# A minibinder against a Pedobacter frigoris helix-turn-helix regulator

## The starting interface

The target was a helix-turn-helix transcriptional regulator from Pedobacter frigoris, possibly a single domain of it.

Target: MLNLKLSEIKNLEVFSDGNYIPPDMHVVTNFLELLEVHFRAEHGPEFYSKELKLNLEVLNGLTKCYLSKTVHRLIDERIHQEALKLLKYSTLNIKQISYELGVSDPTWFSRCFRKHEGISPRAFKKALSEKS

Starting binder, 90 residues: SPEEEEERMAEAAEYDIFQARLVLIQAGRVDPEEAIPILRRFLERLEPKIEILAEYARRRRSRRIARLVRELVKLRRRIRRKIRRAERML

Backbone model:
């Protein structure tokens, strides 16, 4: 049930009545699809609003309405989700993971990771190996 | 009426297209162990819908519904590919 983030979409008829999709929900879906393609290279919210030909304030309004989060927060969370996946399923070291995610400073990457998880990426990876 | 029936079929197809796009987004955000059952369950529900829509498009000679079926077929292909990728990660 991962689309727990999408399950937070409030008042969407998609979950309760399957026949109607609000027109502005298509905008949110387009944003999420762009994010899937570009999140490693494009960390700034303005890239996404520009690609959608929207003012960033308008896009933020839509993501808050349907996903309860700003564009910036959604980008940060997607990058973090990928960091977790790389730690679990790849052999990349922390510097390589940072680079893969478009973060040139591994120290900054580790700081952001700790903000999300409460522990460093190194500690997280160590905990994964101790569970085996 | 035939026009109302086609509209209902088109709305159902558009809904399925939208759901397929969401499922593909969701699959990218979870571990492969979670993604595979999500994708497979959706695929199982999608297949009979594609068959129904394709039959309707042929029987009624509906270019509108045929176009929607082609879009669903492309999404089905993407879902199948994502399943294979997730399986290879495990």
């Amino acid at each position: 049930m991962l689309n727990l983030k999408l399950s937070e979409i409030k008042n969407l008829e998609v979950f309760s009545d399957g026949n109607y999709i609000p027109p502005d929900m298509h905008v949110v879906t387009n944003f999420l699809e762009l994010l899937e393609v570009h999140f490693r290279a494009e960390h700034g919210p303005e890239f996404y609003s520009k690609e959608l030909k929207l003012n960033l304030e308008v896009l933020n309004g839509l993501t808050k309405c349907y996903l309860s989060k700003t564009v910036h927060r959604l980008i940060d969370e997607r990058i973090h989700q990928e960091a977790l996946k790389l730690l679990k399923y790849s052999t990349l070291n922390i510097k390589q993971i940072s680079y893969e995610l478009g973060v040139s400073d591994p120290t900054w990457f580790s700081r952001c990771f700790r903000k999300h998880e409460g522990i460093s990426p190194r500690a997280f990876k160590k905990a994964l190996s101790e569970k085996s | 009426s035939p026009e109302e029936e086609e509209e209902r079929m088109a709305e159902a197809a558009e809904y399925d297209i939208f759901q397929a796009r969401l499922v593909l987004i969701q699959a990218g955000r979870v571990d492969p162990e979670e993604a595979i059952p999500i994708l497979r369950r959706f695929l199982e529900r999608l297949e009979p819908k594609i068959e129904i829509l394709a039959e309707y498009a042929r029987r009624r000679r509906s270019r509108r519904i045929a176009r929607l079926v082609r879009e669903l077929v492309k999404l089905r292909r993407r879902i199948r590919r994502k399943i294979r990728r997730a399986e290879r990660m495990l």

All structures and outcomes here were computed from models of the interface, and none was measured.

The binder lay with its first helix along the target. Binder Tyr15, Phe18 and Gln19 covered a greasy patch formed by target Val14, Ile21 and Met25, while binder Arg21 and Ile25 met the target helix running through Thr29 to Glu36. The backbone of binder Gly28 hydrogen-bonded to target Arg78 and Lys85. The following loop, the start of the second helix and the binder's C-terminus gathered around target Lys85, Lys88 and Tyr89.

Each mutant was built on the best design so far, called the reference, and compared with it. Substitutions are always in the binder, and target residues are labelled as such.

## The first helix and the loop beyond it

The first mutant combined Gln19→Ile, Ile25→Gln and Gln26→Ile. Gln19 had touched target Val14, Ile25 had rested on target Leu32, Glu33 and Glu36, and Gln26 had no steady partner. It ranked far worse, and no reliable pose emerged. Putting a polar amide against target Leu32 may have cost hydrophobic packing, though the substitutions could not be separated.

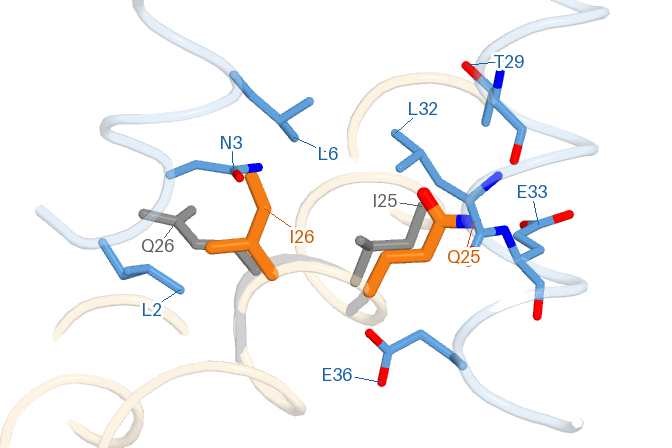
Gln26→Ile and Ile25→Gln laid onto the reference pose near target Leu2, Leu32 and Glu36, with old side chains gray, new ones orange and target residues blue. The close-ups each come from a single predicted structure, whose polar contacts are dashed; the text follows the consensus of the predictions, so the two can differ.

Next came Tyr15→Leu, Arg29→Asp and Leu90→Phe. Tyr15 had covered target Val14 and Ile21, and Leu90 target Tyr89. Arg29 had formed a salt bridge with target Glu36 while pressing against the like-charged target Arg78. The mutant ranked far worse and could not be placed with confidence. Repulsion between Asp29 and target Glu36 was one possible cause.

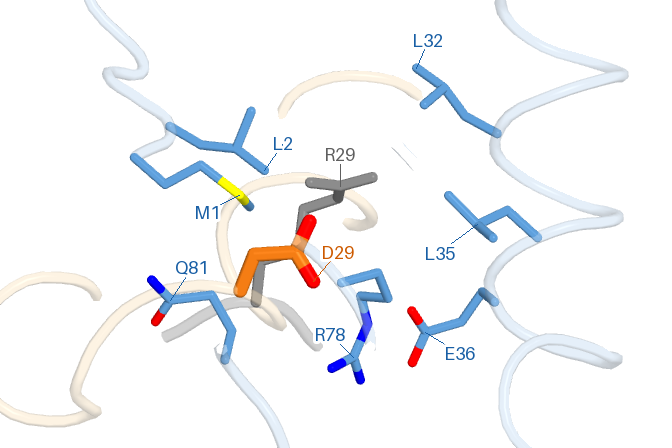
Arg29→Asp with target Leu32, Glu36 and Arg78.

Phe18→Gly, Gln26→Leu and Glu33→Pro altered the ring lying on target Ile21, Met25 and Thr29, the unpartnered glutamine, and a hydrogen bond to target Tyr89. The ranking was far worse, with the binding position uncertain. Glycine offers no side chain to pack and tends to loosen a helix, which may have contributed.

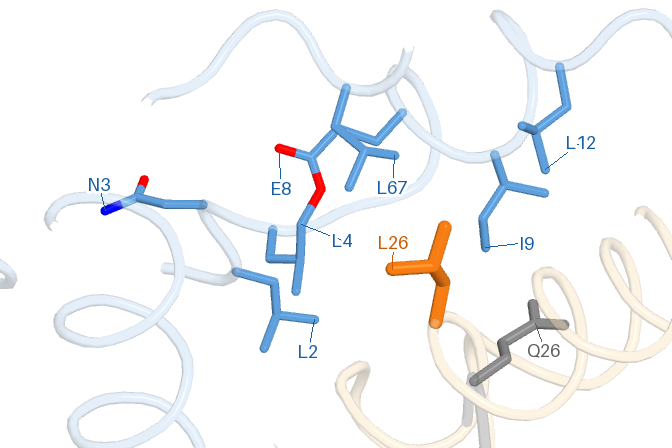
Gln26→Leu with target Leu2, Leu4 and Ile9.

Tyr15→Phe, Arg29→Gln and Glu33→Phe replaced the tyrosine on target Val14 and Ile21, the salt bridge to target Glu36 and the hydrogen bond to target Tyr89. This mutant ranked far worse. The binder shifted, bringing Phe15 onto target Asn19 and Ile21, Gln29 onto target Leu2 and Gln26 onto target Leu4. Phe33 only grazed target Tyr89, and Phe18 left target Thr29. The new packing apparently did not repay the lost contacts.

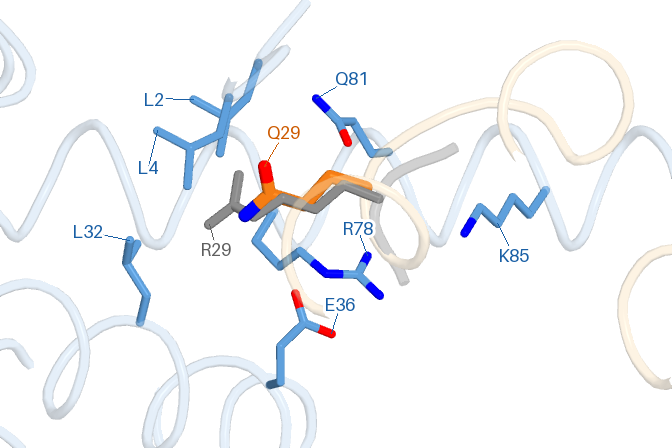
Arg29→Gln with target Leu2, Glu36 and Arg78.

Tyr15→Thr and Arg29→Asn changed those two positions again, now alongside Arg21→Asn. Arg21 had lain on target Thr29, hydrogen-bonded to target Asn30 and paired with target Glu33. The result ranked far worse and lacked a dependable pose. Both salt bridges to the target's acidic helix face had been removed, along with an aromatic ring, probably leaving too little to locate the binder.

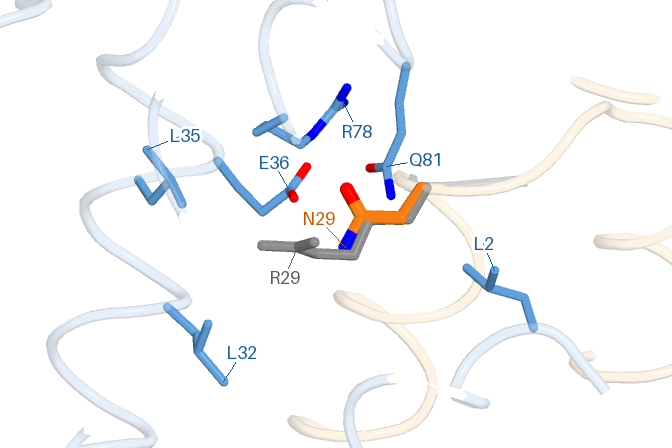
Arg29→Asn laid onto the reference pose beside target Leu32, Glu36 and Arg78.

Tyr15→Trp enlarged the ring on target Val14 and Ile21. It came with Asp31→Glu and Pro32→Phe, whose old residues had both touched target Tyr89, with Asp31 also bridging to target Lys88. Together they ranked far worse. Trp15 lay on target Asn19 and Ile21, Glu31 kept the salt bridge and hydrogen-bonded to target Tyr89, and Phe32 packed against that ring. Binder Glu33 lost its hydrogen bond and Met89 left target Lys85, but the contacts did not explain so large a drop.

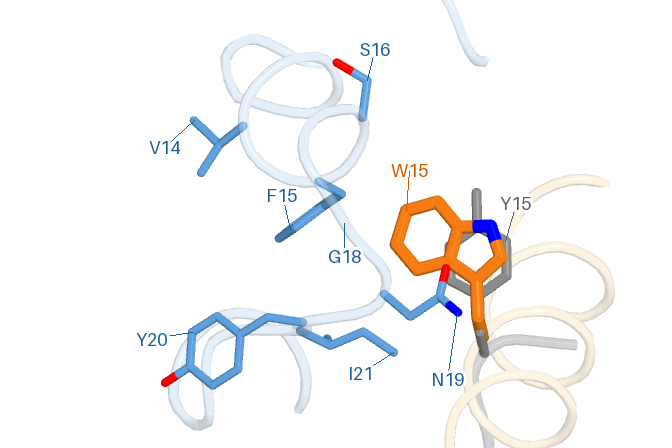
Tyr15→Trp with target Val14, Asn19 and Ile21.

Arg21→Tyr, Gln26→Arg and Glu33→Lys changed the partner of target Asn30 and Glu33, the free glutamine, and the partner of target Tyr89. This combination ranked far worse, and its placement was unreliable. Tyrosine could not replace the salt bridge, and the new lysine may have been unwelcome near target Lys85 and Lys88.

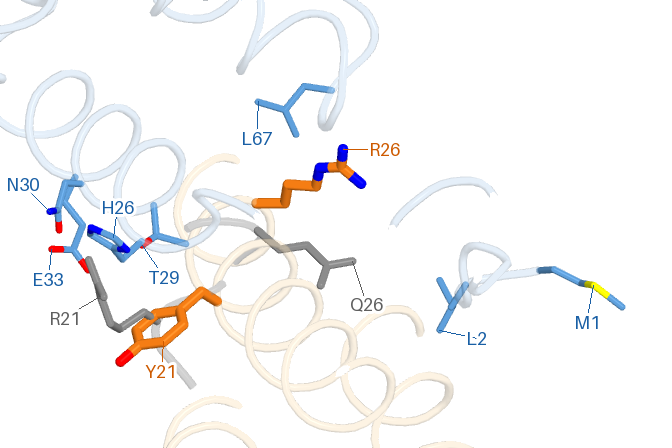
Arg21→Tyr and Gln26→Arg with target Leu2, Thr29, Asn30 and Glu33.

Asp31→Phe, Pro32→Met and Glu33→Val made hydrophobic substitutions throughout the stretch that had held target Lys88 and Tyr89. The mutant ranked far worse. Phe31 packed on target Lys85 and Tyr89, but Met32 and Val33 found no steady partner. The pose moved: binder Glu14 and Arg21 hydrogen-bonded to target His26, while Tyr15 and Phe18 left target Ile21 and Gly28 released target Arg78. Remodelling this turn seemed to have displaced the first helix.

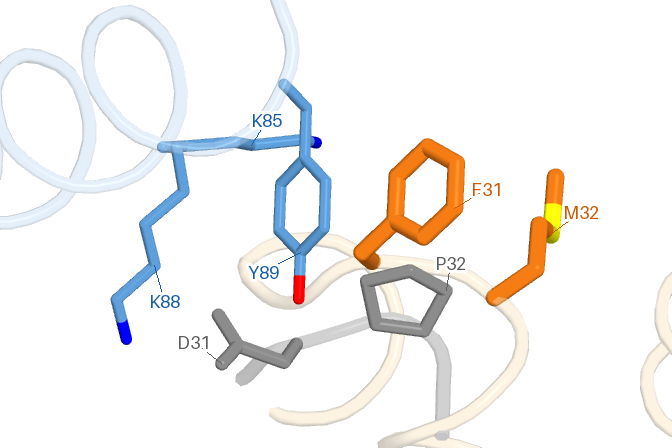
Asp31→Phe and Pro32→Met with target Lys85, Lys88 and Tyr89.

## The first helix and the target's N-terminal segment

Glu11→Asn, Phe18→Leu and Arg29→Ala were made together. Glu11 had no steady contact, Phe18 had covered target Ile21, Met25 and Thr29, and Arg29 had sat between target Glu36 and Arg78. The mutant ranked better and became the reference, carrying all three forward.

In a shifted pose, Asn11 brushed target Asn19, Leu18 retained target Ile21 and Thr29, and Ala29 touched target Leu2. Binder Leu22 now packed on target Met25 and Thr29, although binder Glu33 lost its hydrogen bond to target Tyr89. Smaller side chains may have let the helix settle closer. Relief of repulsion from target Arg78 was not the whole story, since the mutants with Asp, Gln or Asn at 29 had removed it too.

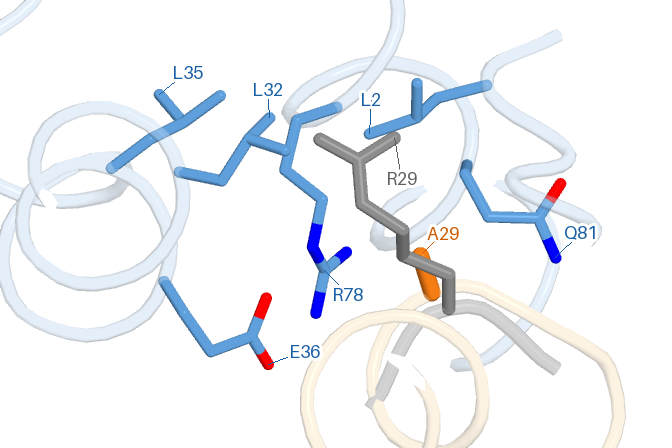
Arg29→Ala with target Leu2, Glu36 and Arg78.

Gln26→Glu and Val30→Ile followed. In the new reference, Gln26 had packed on target Leu4 and hydrogen-bonded to its backbone, while the backbone of Val30 had bonded to target Lys85. The pair ranked better, and both substitutions entered the reference.

Glu26 still packed on target Leu4, and Ile30 only skimmed target Leu2 and Lys85. Binder Tyr15 and Leu18 gained target Leu6, and Leu22 exchanged target Ile9 for Leu4. The benefit probably came from the target's N-terminal leucines settling against the helix, despite the lost hydrogen bonds. Neither substitution could be credited alone.

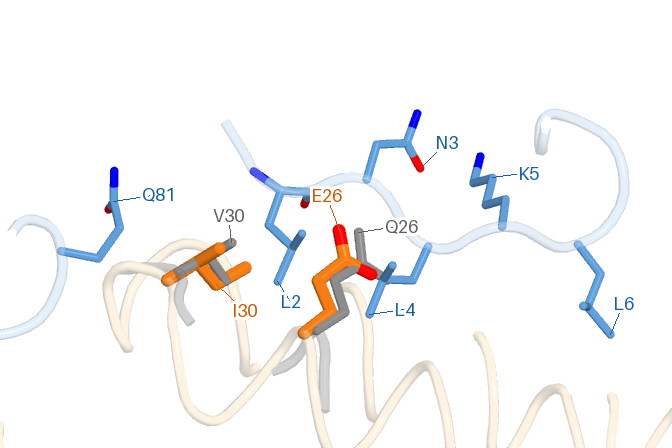
Gln26→Glu and Val30→Ile with target Leu2, Leu4, Lys5 and Leu6.

Tyr15→Ser and Glu33→Val replaced a ring now spanning target Leu6, Asn19 and Ile21 and a glutamate now paired with target Lys88. They ranked far worse. Ser15 hydrogen-bonded to the backbone of target Phe15, and Val33 hardly reached target Tyr89. Glu26 gained contacts with target Lys5 and the Leu6 backbone, but Leu18 and Gln19 lost target Leu6, and Leu22 lost target Leu4. The tyrosine may have helped hold this leucine cluster together.

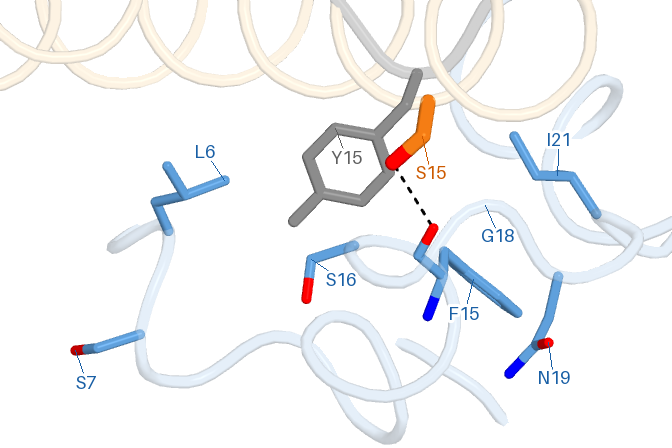
Tyr15→Ser with target Leu6, Phe15, Asn19 and Ile21.

## The middle of the first helix and its flanks

Ile25→Met and Glu33→Asp were conservative exchanges at the contact with target Leu4, Leu32, Glu33 and Glu36 and at the salt bridge to target Lys88. The mutant ranked far worse, with no trustworthy pose. Flexible methionine might have fitted less well than a compact branched side chain, and aspartate might have fallen short of the lysine.

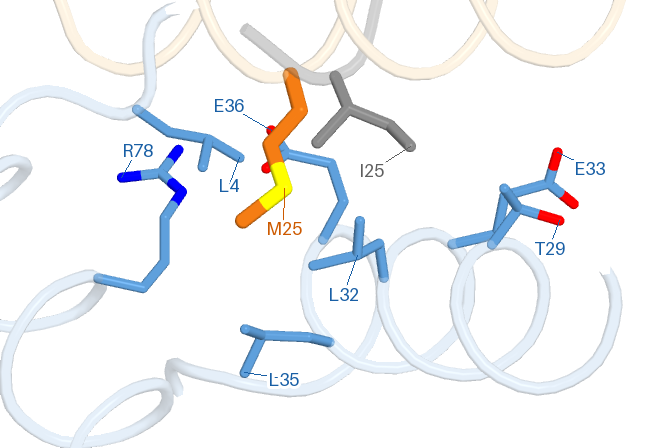
Ile25→Met with target Leu4, Leu32, Glu33 and Glu36.

Tyr15→Glu and Arg21→Tyr replaced the ring on target Leu6, Asn19 and Ile21 and the arginine engaging target Thr29, Asn30 and Glu33. Again the ranking was far worse, and the binder's position was unresolved. A charge facing a greasy patch and the loss of a salt bridge were both plausible causes.

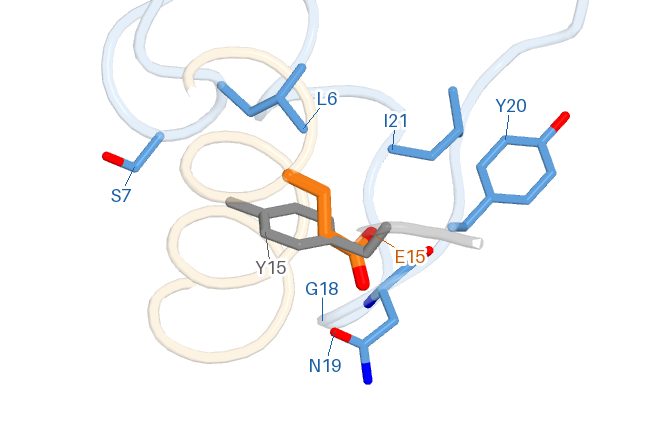
Tyr15→Glu laid onto the reference pose near target Leu6, Asn19 and Ile21.

Glu7→Thr and Met9→Gln changed residues early in the first helix, neither of which had a steady target contact. The mutant ranked about the same, and the reference was kept. The new side chains also stayed clear of the target, which likely explained the indifference.

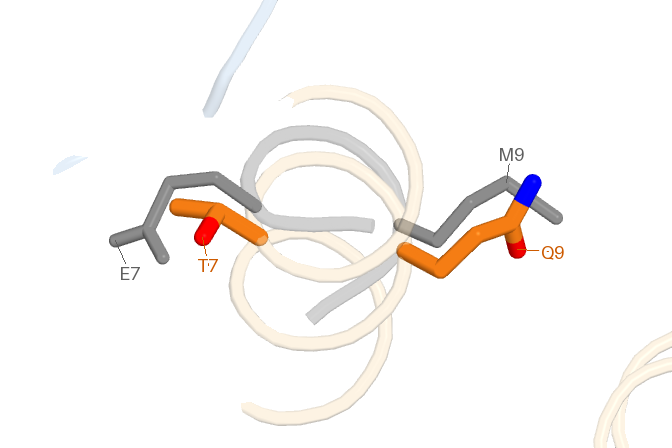
Glu7→Thr and Met9→Gln, with no target residue near enough to be drawn.

Gln19→Arg, Glu26→Gln and Asp31→Glu altered the contacts with target Leu6, with target Leu4, and with target Lys88 and Tyr89, respectively. This set ranked far worse. The pose shifted, with Arg19 on target Leu12 and Gln26 packing on target Leu6 and bonding to its backbone. Glu31 kept the salt bridge but lost target Tyr89. Tyr15 and Leu18 came off target Leu6, and Leu22 off target Leu4, suggesting that the N-terminal segment had slipped out of register.

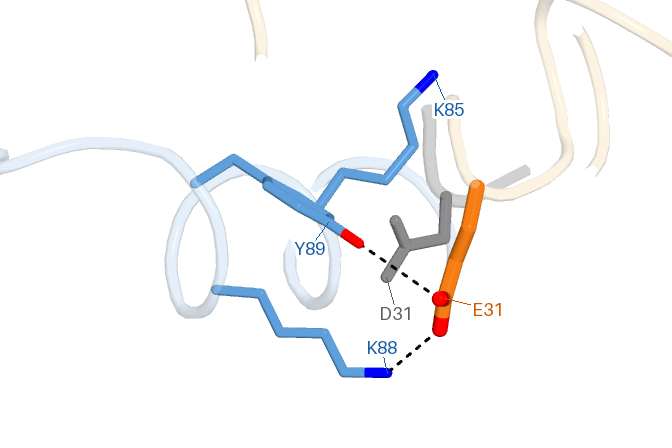
Asp31→Glu with target Lys85, Lys88 and Tyr89.

## The edges of the interface

Glu26→Asp shortened the side chain on target Leu4, and Leu90→His replaced the terminal leucine on target Tyr89. The two ranked far worse. Asp26 made only glancing contact with target Leu2 through Lys5, and His90 had no steady partner. Asn11 gained target Asn19, but Tyr15 lost it, and both Tyr15 and Leu18 lost target Leu6. The charge at 26 was unchanged, so lost packing at either position seemed the likelier cause.

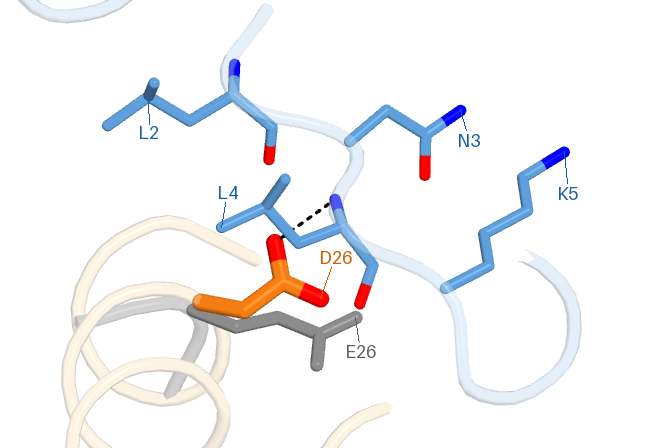
Glu26→Asp with target Leu2, Asn3, Leu4 and Lys5.

Tyr15→Ala removed the ring from target Leu6, Asn19 and Ile21, while Glu33→Asp shortened the partner of target Lys88. The mutant ranked worse. Ala15 touched target Phe15, and Asp33 lost the salt bridge and barely met target Tyr89. Leu18 and Gln19 left target Leu6, and Asp31 lost its hydrogen bond to target Tyr89. Both ends of the interface appeared to loosen, though the contacts did not show why the penalty was milder than with Ser15 and Val33.

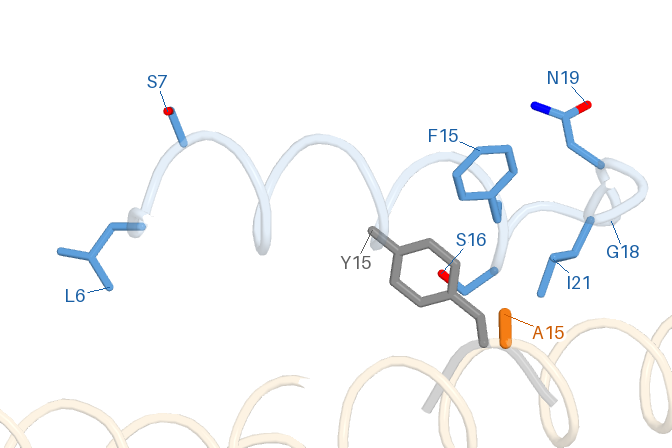
Tyr15→Ala with target Leu6, Phe15 and Ile21.

Ile25→Val trimmed the residue on target Leu4, Leu32, Glu33 and Glu36, and Asp31→Phe replaced the polar partner of target Lys88 and Tyr89. The ranking was essentially unchanged, so the reference stood. Val25 kept its partners except target Glu36, and Phe31 spread across target Leu84, Lys85, Lys88 and Tyr89. Target Leu6 moved from binder Tyr15, Leu18 and Gln19 to Val23, while Arg21 packed on target Glu33 and Glu26 on target Lys5. New packing may have balanced the losses, and Phe31 was evidently tolerable when Pro32 and Glu33 remained.

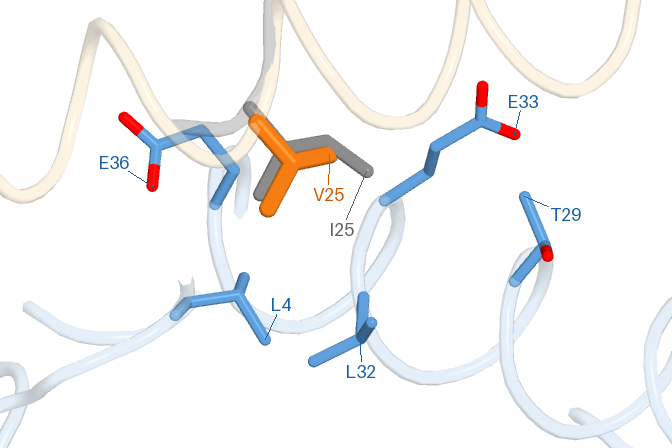
Ile25→Val with target Leu4, Leu32, Glu33 and Glu36.

## The whole interface

The best design carried Glu11→Asn, Phe18→Leu, Gln26→Glu, Arg29→Ala and Val30→Ile. It ranked far better than the start, and its interface was predicted with confidence.

Final binder: SPEEEEERMANAAEYDILQARLVLIEAGAIDPEEAIPILRRFLERLEPKIEILAEYARRRRSRRIARLVRELVKLRRRIRRKIRRAERML

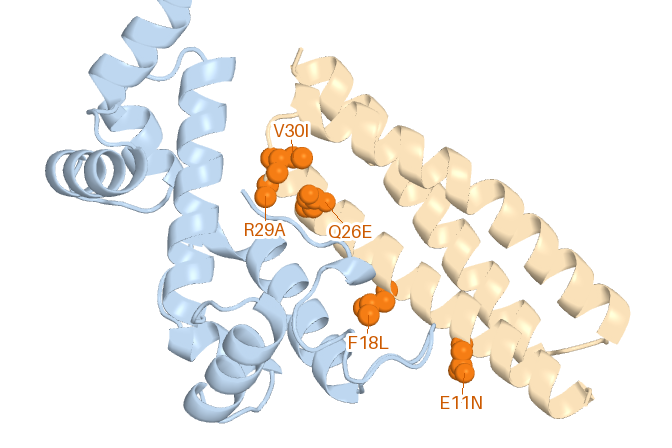
The final complex, with the target pale blue, the binder pale orange and side chains that differ from the start as orange spheres.

The predictions favored a largely hydrophobic stripe along the binder's first helix, although no substitution was tested alone. Tyr15, Leu18 and Leu22 gathered target Leu4, Leu6, Ile21, Met25 and Thr29, with Gln19 and Glu26 at the rim. Position 25 suited a branched aliphatic residue against target Leu32, either isoleucine or possibly valine. Position 29 did best as alanine, beside the Gly28 backbone that bonded to target Arg78 and Lys85.

The favored polar anchors were binder Arg21, facing target Asn30 and Glu33, and binder Glu33, reaching target Lys88. Position 31 accepted aspartate or, in one setting, phenylalanine. Binder Pro32, Met89 and Leu90 supplied nonpolar cover for target Tyr89, while positions 7 and 9 appeared free to vary.

The predictions argued against replacing Tyr15, even with another aromatic residue, and against replacing Arg21 or binder Glu33, since every mutant that did so ranked worse. They also cautioned against glycine at 18, glutamine or methionine at 25, and assuming that aspartate and glutamate are interchangeable at 26, 31 or 33.